# Fitting an antibody to tellurite resistance protein TerB

This site on tellurite resistance protein TerB, from Bacteroidota, mixes aromatic and aliphatic side chains with charged ones, mostly acidic. A binder has to cover the greasy surface without leaving buried charges unpaired. All structures and binding effects here are computational predictions, not measurements.

The target sequence: MSTLEWSYDEFIAFMLIYVAHVDMDFSDEEKTVIRNNVGTDIYDKMLTIFNEKSDYQALEIILSYKPLYYPTPEQKDELLDKIKLLFNADHDFNTMEKELYHFMSRLM

The starting antibody Fv: VH: EVQLVQSGAEVKKPGESLKISCKGSGYTSTRVYFGWVRQMPGKGLEWMGMIYLHNLETYYSEKFKVQVTISADKSISTAYLQWSSLKASDTAMYYCARSTMPGLFGLRYWGQGTLVTVSS VL: DIVMTQTPLSLSVTPGQPASISCRSSQSLLNSFGLNLLHWYLQKPGQSPQLLIYEASYRYSGVPDRFSGSGSGTDFTLKISRVEAEDVGVYYCMQSVQNPYTFGQGTKVEIK

Co-folded model of the target and the binder:
């Protein structure tokens, strides 16, 4: 059993920061999308935490929150929609982002 | 565009040292792995190891761990493969490859290869 | 080390006909997330390898849909539904479930 300490907005920030960093540059447009979603204070906190984790560790944490934040198909789809919105922030939803979106959809 | 450009072909003698390079461009994040893959003449592919550019942590195939050194300079997004004393059996094509999560996503971007020839 | 065994090692195909390549591992390639960490590469003559399929069954960007992968655990297959001249080269499977990553011996595909 892990201690699931983060609020929903903290979890969202961490998840969005993770997907923005994997296999692509983290653009100013994407940073703005995350800040608008969760606020600057939560964004800064979760970015600091993210930078202490490997990409594998970050993924494990995201998956550990399923029972709390996305146990149903509808709740999962809400998170996937946020990921899709993030990838559309610069109006260039590229092939790697599409592959990462489908990867997250499979695993979550 | 992510691109990997490797240093040019090398002709060397046994006992000489060598350092070859692989420079990445088109991607500014340091959260990437650079891997090295050997292909001996007429043979298949062999994974030699990799380095995580962000923290310079290295992962070696035990077969190659004492034969080569993998390093990087993250300020210029460049990985290196280095021998202190070449042998004729080191004659091969050496590819670099880049991935953010090579375990999950495979080796997605490949350099053009560096041919190393070691002969007396 | 995980041993990866490809069959056949060589394959001669009439253009437009299907091809199938088997890859078997000495250990399960399932990771803790339930993913099969098996990838397929093509090395065309005189070129660097290129990724075709990752995680057993997912086509990499730009790979034609005539390429498909399947399998789980220790037994995996790459299929080409209609072989074209540009598909000539050596196909490799690779596991990434543990260090060292290991490739199969390669399957050379030729047009007859």
């Amino acid at each position: 059993m892990s201690t699931l300490e983060w609020s929903y907005d903290e979890f969202i920030a961490f998840m969005l920061i993770y997907v923005a960093h994997v296999d692509m540059d983290f653009s100013d447009e994407e940073k703005t999308v995350i800040r608008n979603n969760v606020g600057t204070d939560i964004y800064d906190k979760m970015l600091t935490i993210f930078n202490e984790k490997s990409d594998y560790q970050a993924l494990e944490i995201i998956l550990s929150y399923k029972p709390l934040y996305y146990p149903t198909p509808e709740q999962k789809d809400e998170l996937l929609d946020k990921i899709k919105l993030l990838f559309n922030a610069d109006h260039d939803f590229n092939t790697m982002e599409k592959e990462l979106y489908h990867f997250m959809s499979r695993l979550m | 565009e992510v691109q990997l450009v490797q240093s040019g072909a090398e002709v060397k003698k046994p006992g000489e040292s060598l350092k070859i390079s692989c420079k990445g461009s088109g991607y500014t994040s340091t959260r990437v792995y650079f891997g090295w893959v050997r292909q001996m003449p007429g043979k298949g592919l062999e994974w030699m190891g990799m380095i995580y550019l962000h923290n310079l942590e290295t992962y070696y195939s035990e077969k190659f761990k004492v034969q080569v050194t993998i390093s990087a300079d993250k300020s210029i997004s460049t990985a290196y493969l280095q021998w202190s004393s070449l042998k004729a059996s080191d004659t091969a094509m050496y590819y670099c490859a880049r991935s953010t999560m090579p375990g999950l996503f495979g080796l997605r971007y490949w350099g053009q290869g560096t041919l190393v020839t070691v002969s007396s | 080390d995980i041993v990866m065994t490809q069959t056949p090692l060589s394959l001669s195909v009439t253009p437009g006909q299907p091809a199938s390549i088997s890859c078997r591992s000495s250990q399960s390639l399932l990771n803790s997330f339930g993913l099969n960490l098996l990838h397929w590469y093509l090395q065309k003559p005189g070129q660097s390898p290129q990724l075709l399929i990752y995680e057993a069954s997912y086509r990499y960007s730009g790979v034609p849909d005539r390429f498909s992968g399947s399998g789980s655990g220790t037994d995996f297959t790459l299929k080409i539904s209609r072989v074209e001249a540009e598909d000539v080269g050596v196909y490799y499977c690779m596991q990434s479930v543990q260090n060292p990553y290991t490739f199969g011996q390669g399957t050379k595909v030729e047009i007859k």

HC and LC mark the binder's heavy and light chains, each numbered sequentially rather than by an antibody scheme. Residues without a chain label belong to TerB.

## The heavy-chain loops and the acidic rim

Step 1 puts serine in place of HC Arg31 and leucine in place of HC Pro102. The arginine lies against His21 and Phe50, hydrogen-bonds to the Lys53 backbone and forms a salt bridge with Asp55; the proline grazes Tyr56. The variant ranks far worse than the start and cannot be placed reliably on TerB. Losing the arginine's reach and charge is a plausible cause, though the leucine may contribute.

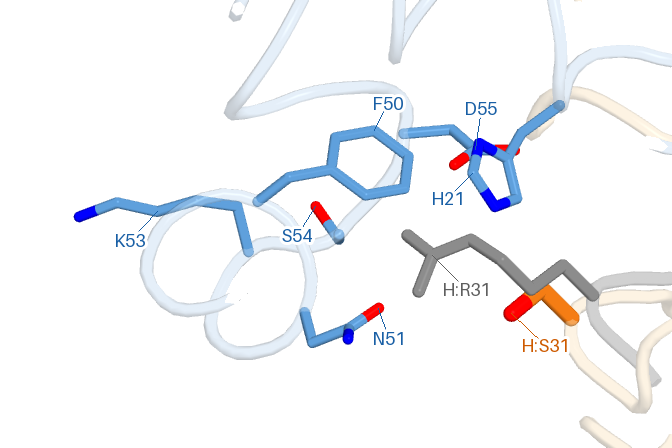
Serine (orange) in place of HC Arg31 (gray), laid onto the earlier pose, with target His21, Phe50, Lys53 and Asp55 in blue. Throughout, dashed lines are the polar contacts of just the one model drawn; a bond that most other predictions lack is treated as absent in the text.

Step 2 puts arginine in place of both HC Tyr33 and HC Tyr52, which only brush Tyr56 and Asp55, respectively. The ranking hardly moves, and neither swap is kept. HC Arg33 pairs with Asp55 and HC Arg52 skims Ser54, but HC Tyr27 loses its hydrogen bonds to the His21 and Asp23 backbones, perhaps cancelling the gain.

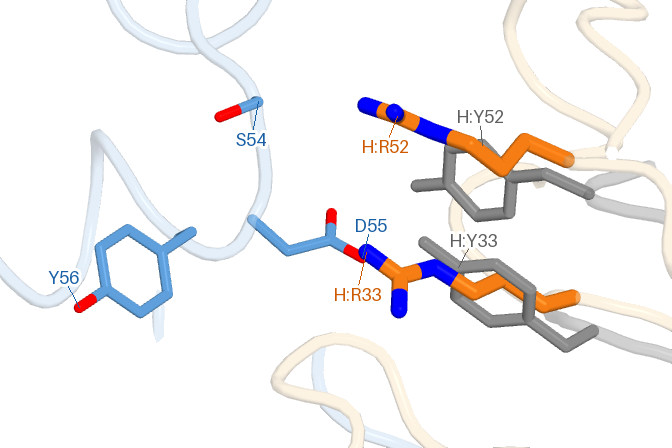
Arginines in place of HC Tyr33 and HC Tyr52, near Ser54, Asp55 and Tyr56.

Step 3 tries asparagine in place of HC Thr28, which hydrogen-bonds to Asp25, and tyrosine in place of HC Arg31, the partner of Asp55. This is expected to be a much weaker binder. No dependable complex emerges; a tyrosine could lie against Phe50, but presumably cannot make up for the missing charge.

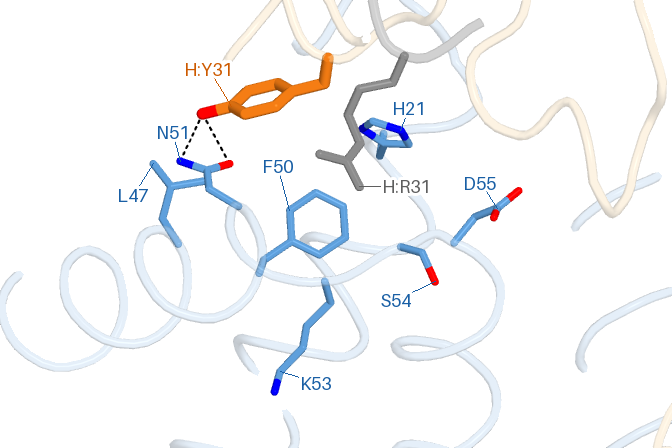
Tyrosine in place of HC Arg31, among His21, Phe50, Lys53 and Asp55.

In step 4, serine goes in place of HC Thr100, which rests on Asp23, and isoleucine in place of LC Tyr58, which lies against Arg106 and hydrogen-bonds to it. The design scores level with the start and is set aside. The serine gains a hydrogen bond to Asp23 while the isoleucine keeps only the packing on Arg106, possibly an even trade.

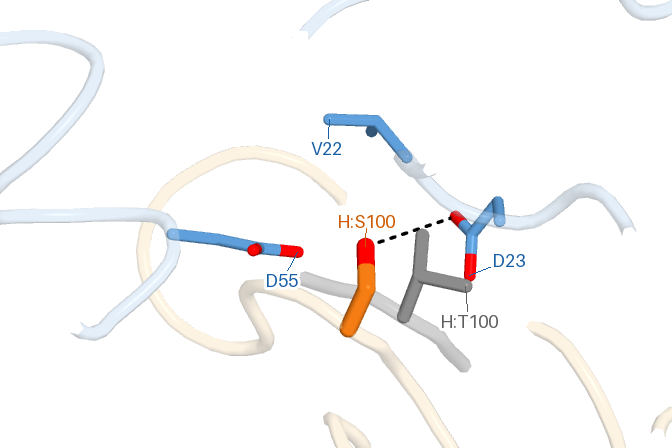
Serine in place of HC Thr100, with Val22, Asp23 and Asp55.

## The hydrophobic center and its charged flanks

Step 5 puts valine in place of HC Met101, which touches Asp55, Tyr56 and Leu59, and leucine in place of LC Glu55, the salt-bridge partner of Arg106. The pair is predicted to destabilize the complex severely, leaving its geometry uncertain. Either the valine's shorter reach or the lost ion pair could be responsible.

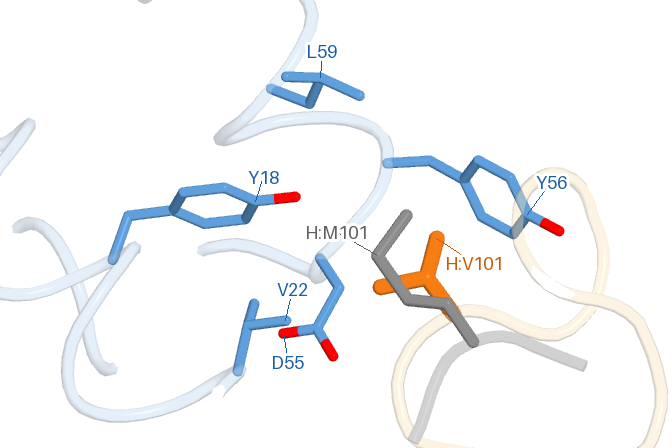
Valine in place of HC Met101, with Tyr18, Val22, Tyr56 and Leu59.

Step 6 tries tyrosine in place of the same HC Met101, with asparagine in place of HC Ser29, whose backbone hydrogen-bonds to Asp25. It scores far below the start. Without a trustworthy structure, the cost of burying a tyrosine hydroxyl is only a guess at the cause.

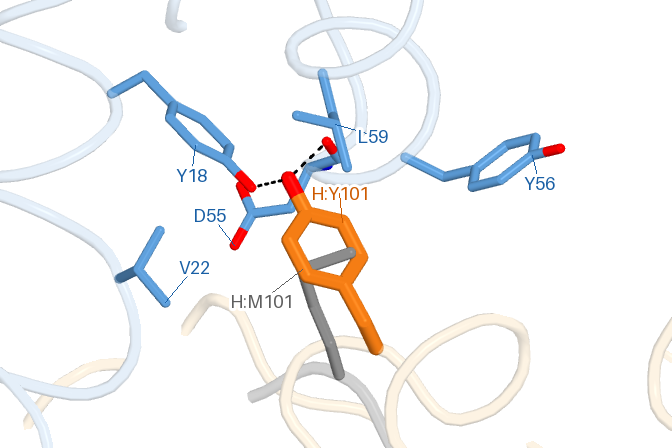
Tyrosine in place of HC Met101, with Tyr18, Val22, Tyr56 and Leu59.

Step 7 puts methionine in place of HC Phe105, which sits against Val22 and Phe103, and tyrosine in place of HC Arg108, which pairs with Glu99. A much weaker binder is predicted, with no settled placement. An aromatic contact and a salt bridge are disturbed together, and either may matter.

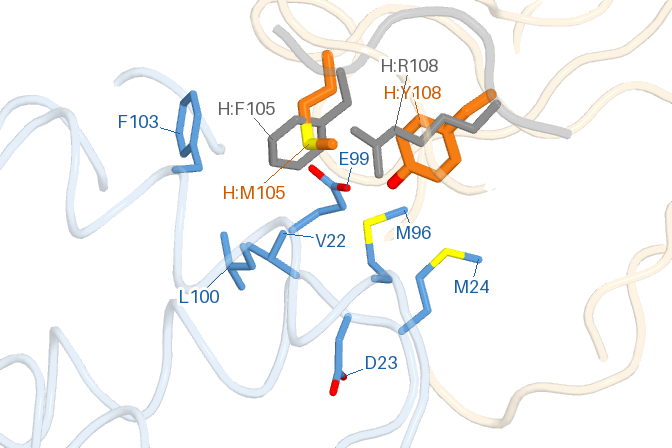
Methionine in place of HC Phe105 and tyrosine in place of HC Arg108, near Val22, Glu99 and Phe103.

Step 8 brings alanine in place of HC Arg31, beside Phe50 and Asp55, and asparagine in place of LC Ser61, which just reaches Thr95 and Glu99. It ranks worse, and its contacts cannot be read with confidence. Removing the long, positive side chain is again the likelier explanation.

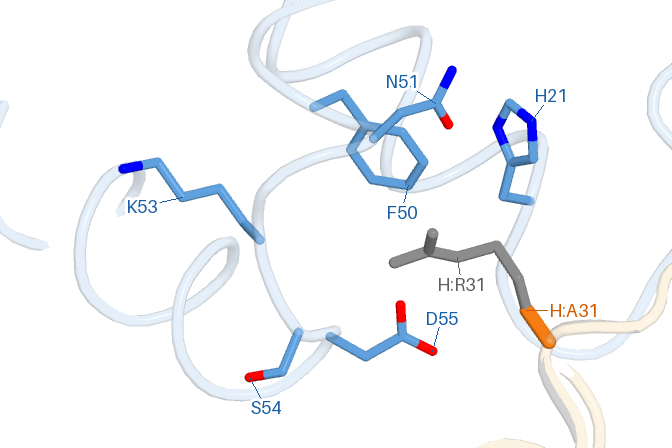
Alanine in place of HC Arg31, laid onto the earlier pose beside His21, Phe50 and Asp55.

## Around Tyr56 and Leu107

Step 9 puts phenylalanine in place of HC Pro102, at the edge of Tyr56, and tryptophan in place of LC Leu35, which meets Leu107. The result ranks far worse, with no clear binding mode. The large rings may need more room than these loops offer.

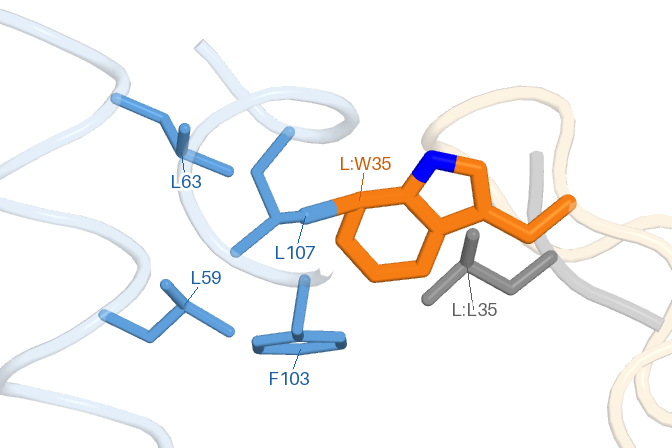
Tryptophan in place of LC Leu35, with Leu59, Leu63, Phe103 and Leu107.

Step 10 tries tyrosine in place of LC Leu35, next to Leu107, and aspartate in place of LC Tyr58, next to Arg106. Strong destabilization is predicted, and the arrangement is unresolved. Aspartate could in principle pair with Arg106, so an aromatic ring at LC position 35 is again a suspect, though never tested alone.

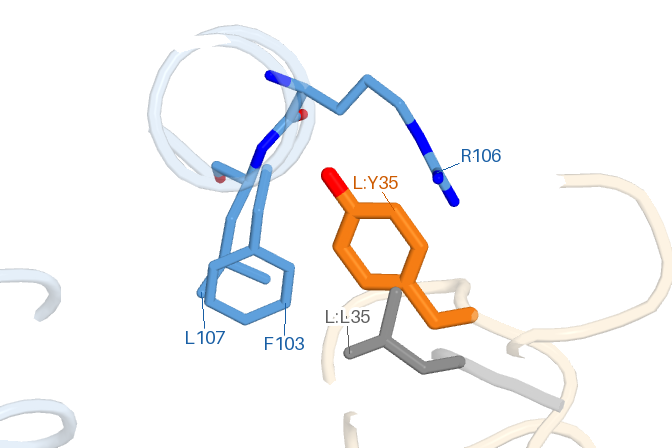
Tyrosine in place of LC Leu35, with Phe103, Arg106 and Leu107.

Step 11 makes a single swap, methionine in place of HC Pro102, which scarcely reaches Tyr56. It ranks better and becomes the best design so far. The methionine now lies against Tyr56, as does LC Phe33, and HC Tyr52 hydrogen-bonds to the Asp55 backbone. A flexible, nonpolar chain probably molds to the ring better than proline can.

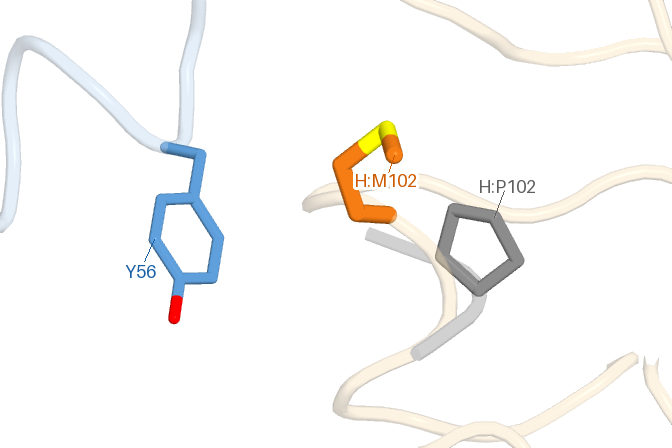
Methionine in place of HC Pro102 beside Tyr56, with the old binder laid onto the new pose.

## The stretch from Phe50 to Asp55

Step 12 puts aspartate in place of HC Arg31, which now leans on Phe50 and hydrogen-bonds to the Phe50 and Lys53 backbones, and glutamine in place of LC Tyr58, still against Arg106. It scores far below the best design so far and yields no credible complex. Aspartate cannot donate those hydrogen bonds and may be repelled by Asp55.

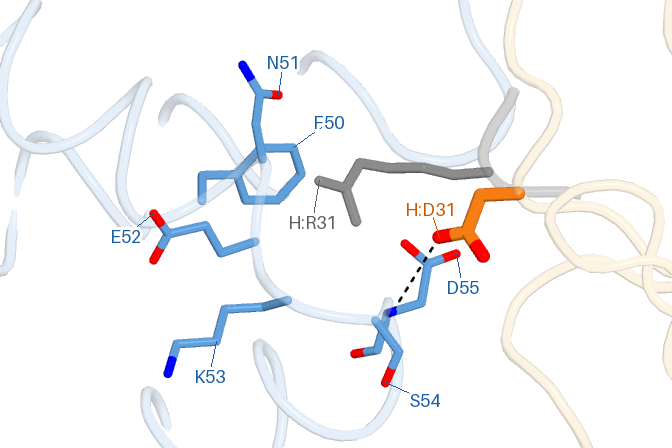
Aspartate in place of HC Arg31, with Phe50, Lys53 and Asp55.

Step 13 tries aspartate in place of HC Tyr52, which touches Ser54 and bonds to the Asp55 backbone. Predicted binding is essentially unchanged, and the tyrosine stays. The aspartate makes no lasting contact, while HC Ser29 settles against Met24, suggesting that the interface can adjust to losing this ring.

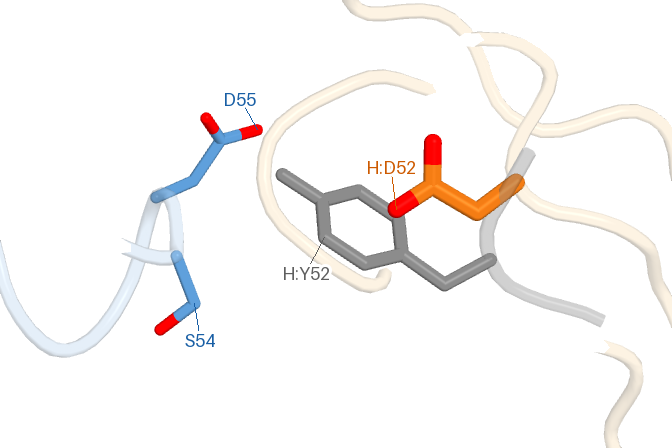
Aspartate in place of HC Tyr52, near Ser54 and Asp55.

## The Phe103 patch and its borders

Step 14 puts phenylalanine in place of HC Leu104, which rests on Tyr56, and isoleucine in place of LC Tyr58, the hydrogen-bond partner of Arg106. This is expected to be a stronger binder, and both swaps are carried forward. The new ring meets Phe103, HC Met101 gains Val22 and Phe103, and HC Phe105 reaches Met96, although HC Tyr52 lets go. The isoleucine only grazes Arg106 and was part of a neutral pair in step 4, so aromatic packing is the likelier, unproven, cause.

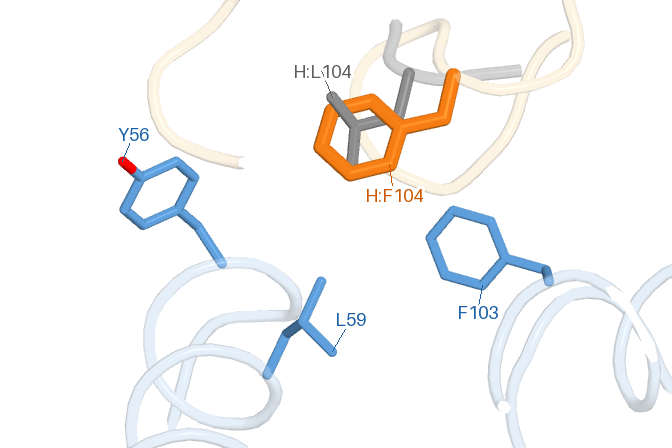
Phenylalanine in place of HC Leu104, with Tyr56, Leu59 and Phe103.

Step 15 brings leucine in place of HC Phe34, which has no regular target contact, and phenylalanine in place of HC Met101, now among Tyr18, Val22 and Phe103. It ranks about the same and is not kept. HC Phe101 adds Leu100 and a backbone hydrogen bond to Asp23, while LC Tyr54 loses its bond to Glu99. Gains and losses may balance.

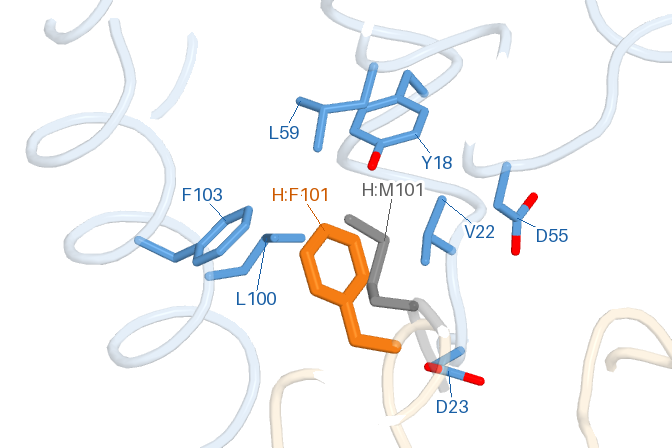
Phenylalanine in place of HC Met101, with Tyr18, Val22, Asp23, Leu100 and Phe103.

Step 16 puts glutamate in place of HC Ser29, now hydrogen-bonded to the His21 backbone, and leucine in place of framework residue LC Tyr54, which touches and hydrogen-bonds to Glu99. The variant ranks far worse. The glutamate engages His21, but the leucine leaves Glu99 and the HC Thr28 backbone releases Asp25. Those losses, or added negative charge near Asp23 and Asp25, could explain it.

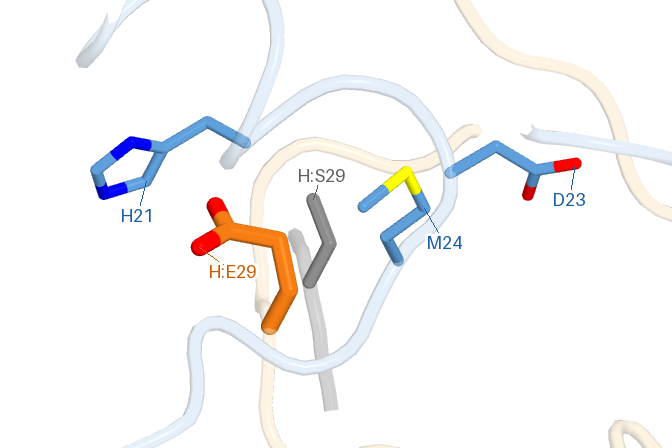
Glutamate in place of HC Ser29, with His21, Asp23 and Met24.

Step 17 tries valine in place of HC Phe105, which spans Met96, Leu100 and Phe103, and lysine in place of HC Tyr109, which brushes Asp23. It scores below the best design so far. The valine holds only Phe103 and the lysine finds no steady partner, so reduced hydrophobic coverage is the probable cost.

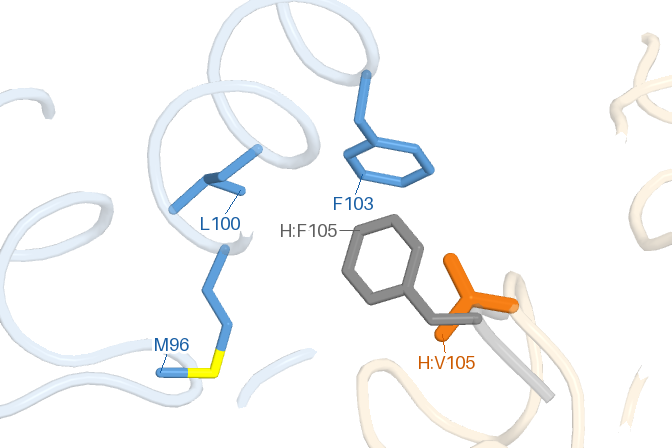
Valine in place of HC Phe105, with Met96, Leu100 and Phe103.

Step 18 puts proline in place of HC Ser99, which makes no persistent target contact, and phenylalanine in place of HC Met101, against Tyr18, Val22 and Phe103. The pair is predicted to stabilize the complex and is kept. The ring adds Leu100, HC Thr100 reaches Met96 and HC Met102 meets Asp55, while the proline stays off the target. Since the same ring brought no gain in step 15, the proline may help shape the loop, or HC Leu34 may have masked a benefit there.

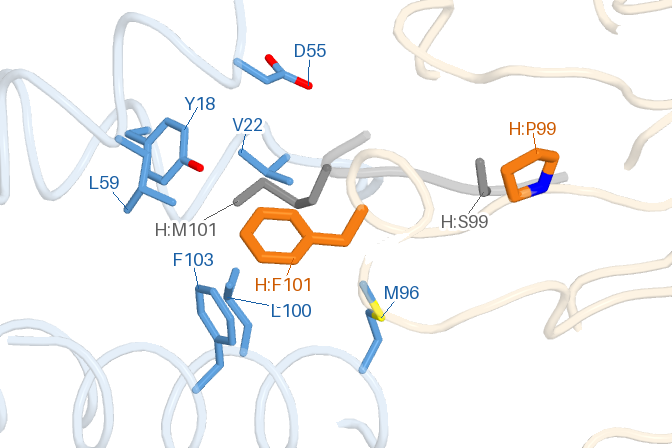
Phenylalanine in place of HC Met101 and proline in place of HC Ser99, with Tyr18, Val22, Leu100 and Phe103.

## The whole interface

The design from step 18 is the best overall, carrying HC Pro99, HC Phe101, HC Met102, HC Phe104 and LC Ile58. It ranks far better than the start, with moderate confidence in its predicted interface.

Its sequence: VH: EVQLVQSGAEVKKPGESLKISCKGSGYTSTRVYFGWVRQMPGKGLEWMGMIYLHNLETYYSEKFKVQVTISADKSISTAYLQWSSLKASDTAMYYCARPTFMGFFGLRYWGQGTLVTVSS VL: DIVMTQTPLSLSVTPGQPASISCRSSQSLLNSFGLNLLHWYLQKPGQSPQLLIYEASIRYSGVPDRFSGSGSGTDFTLKISRVEAEDVGVYYCMQSVQNPYTFGQGTKVEIK

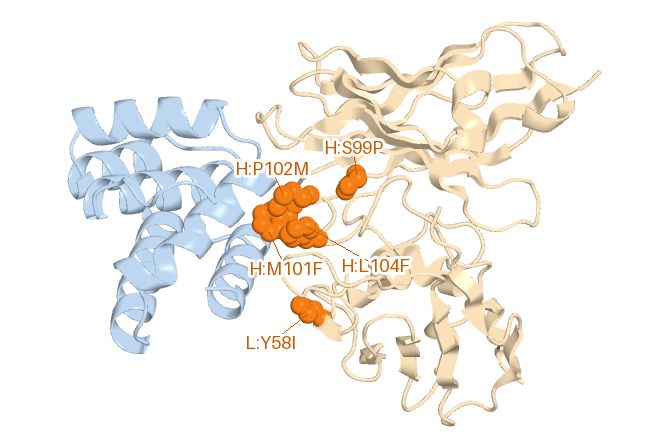
The final complex, with TerB pale blue, the binder pale orange and the changed side chains as orange spheres.

The predictions favor a third heavy-chain loop rich in large, nonpolar side chains. Phenylalanines at HC positions 101, 104 and 105 gather around Phe103, and a flexible methionine at HC position 102 covers Tyr56, the only gain traced to a single swap. LC Phe33 and LC Leu35 extend this surface.

Around it, they favor complementary charges: HC Arg31 with Asp55, HC Arg98 with Asp23, HC Arg108 with Glu99 and LC Glu55 with Arg106. HC Thr28 hydrogen-bonds to Asp25 and LC Tyr54 rests against Glu99, whereas HC position 52 appears tolerant.

The clearest thing to avoid is replacing HC Arg31, since every variant lacking it ranks lower. Aromatic rings at LC position 35, smaller side chains at HC position 105 and removing the partners of Glu99 or the salt bridge to Arg106 also look unfavorable, though all these warnings rest on paired swaps.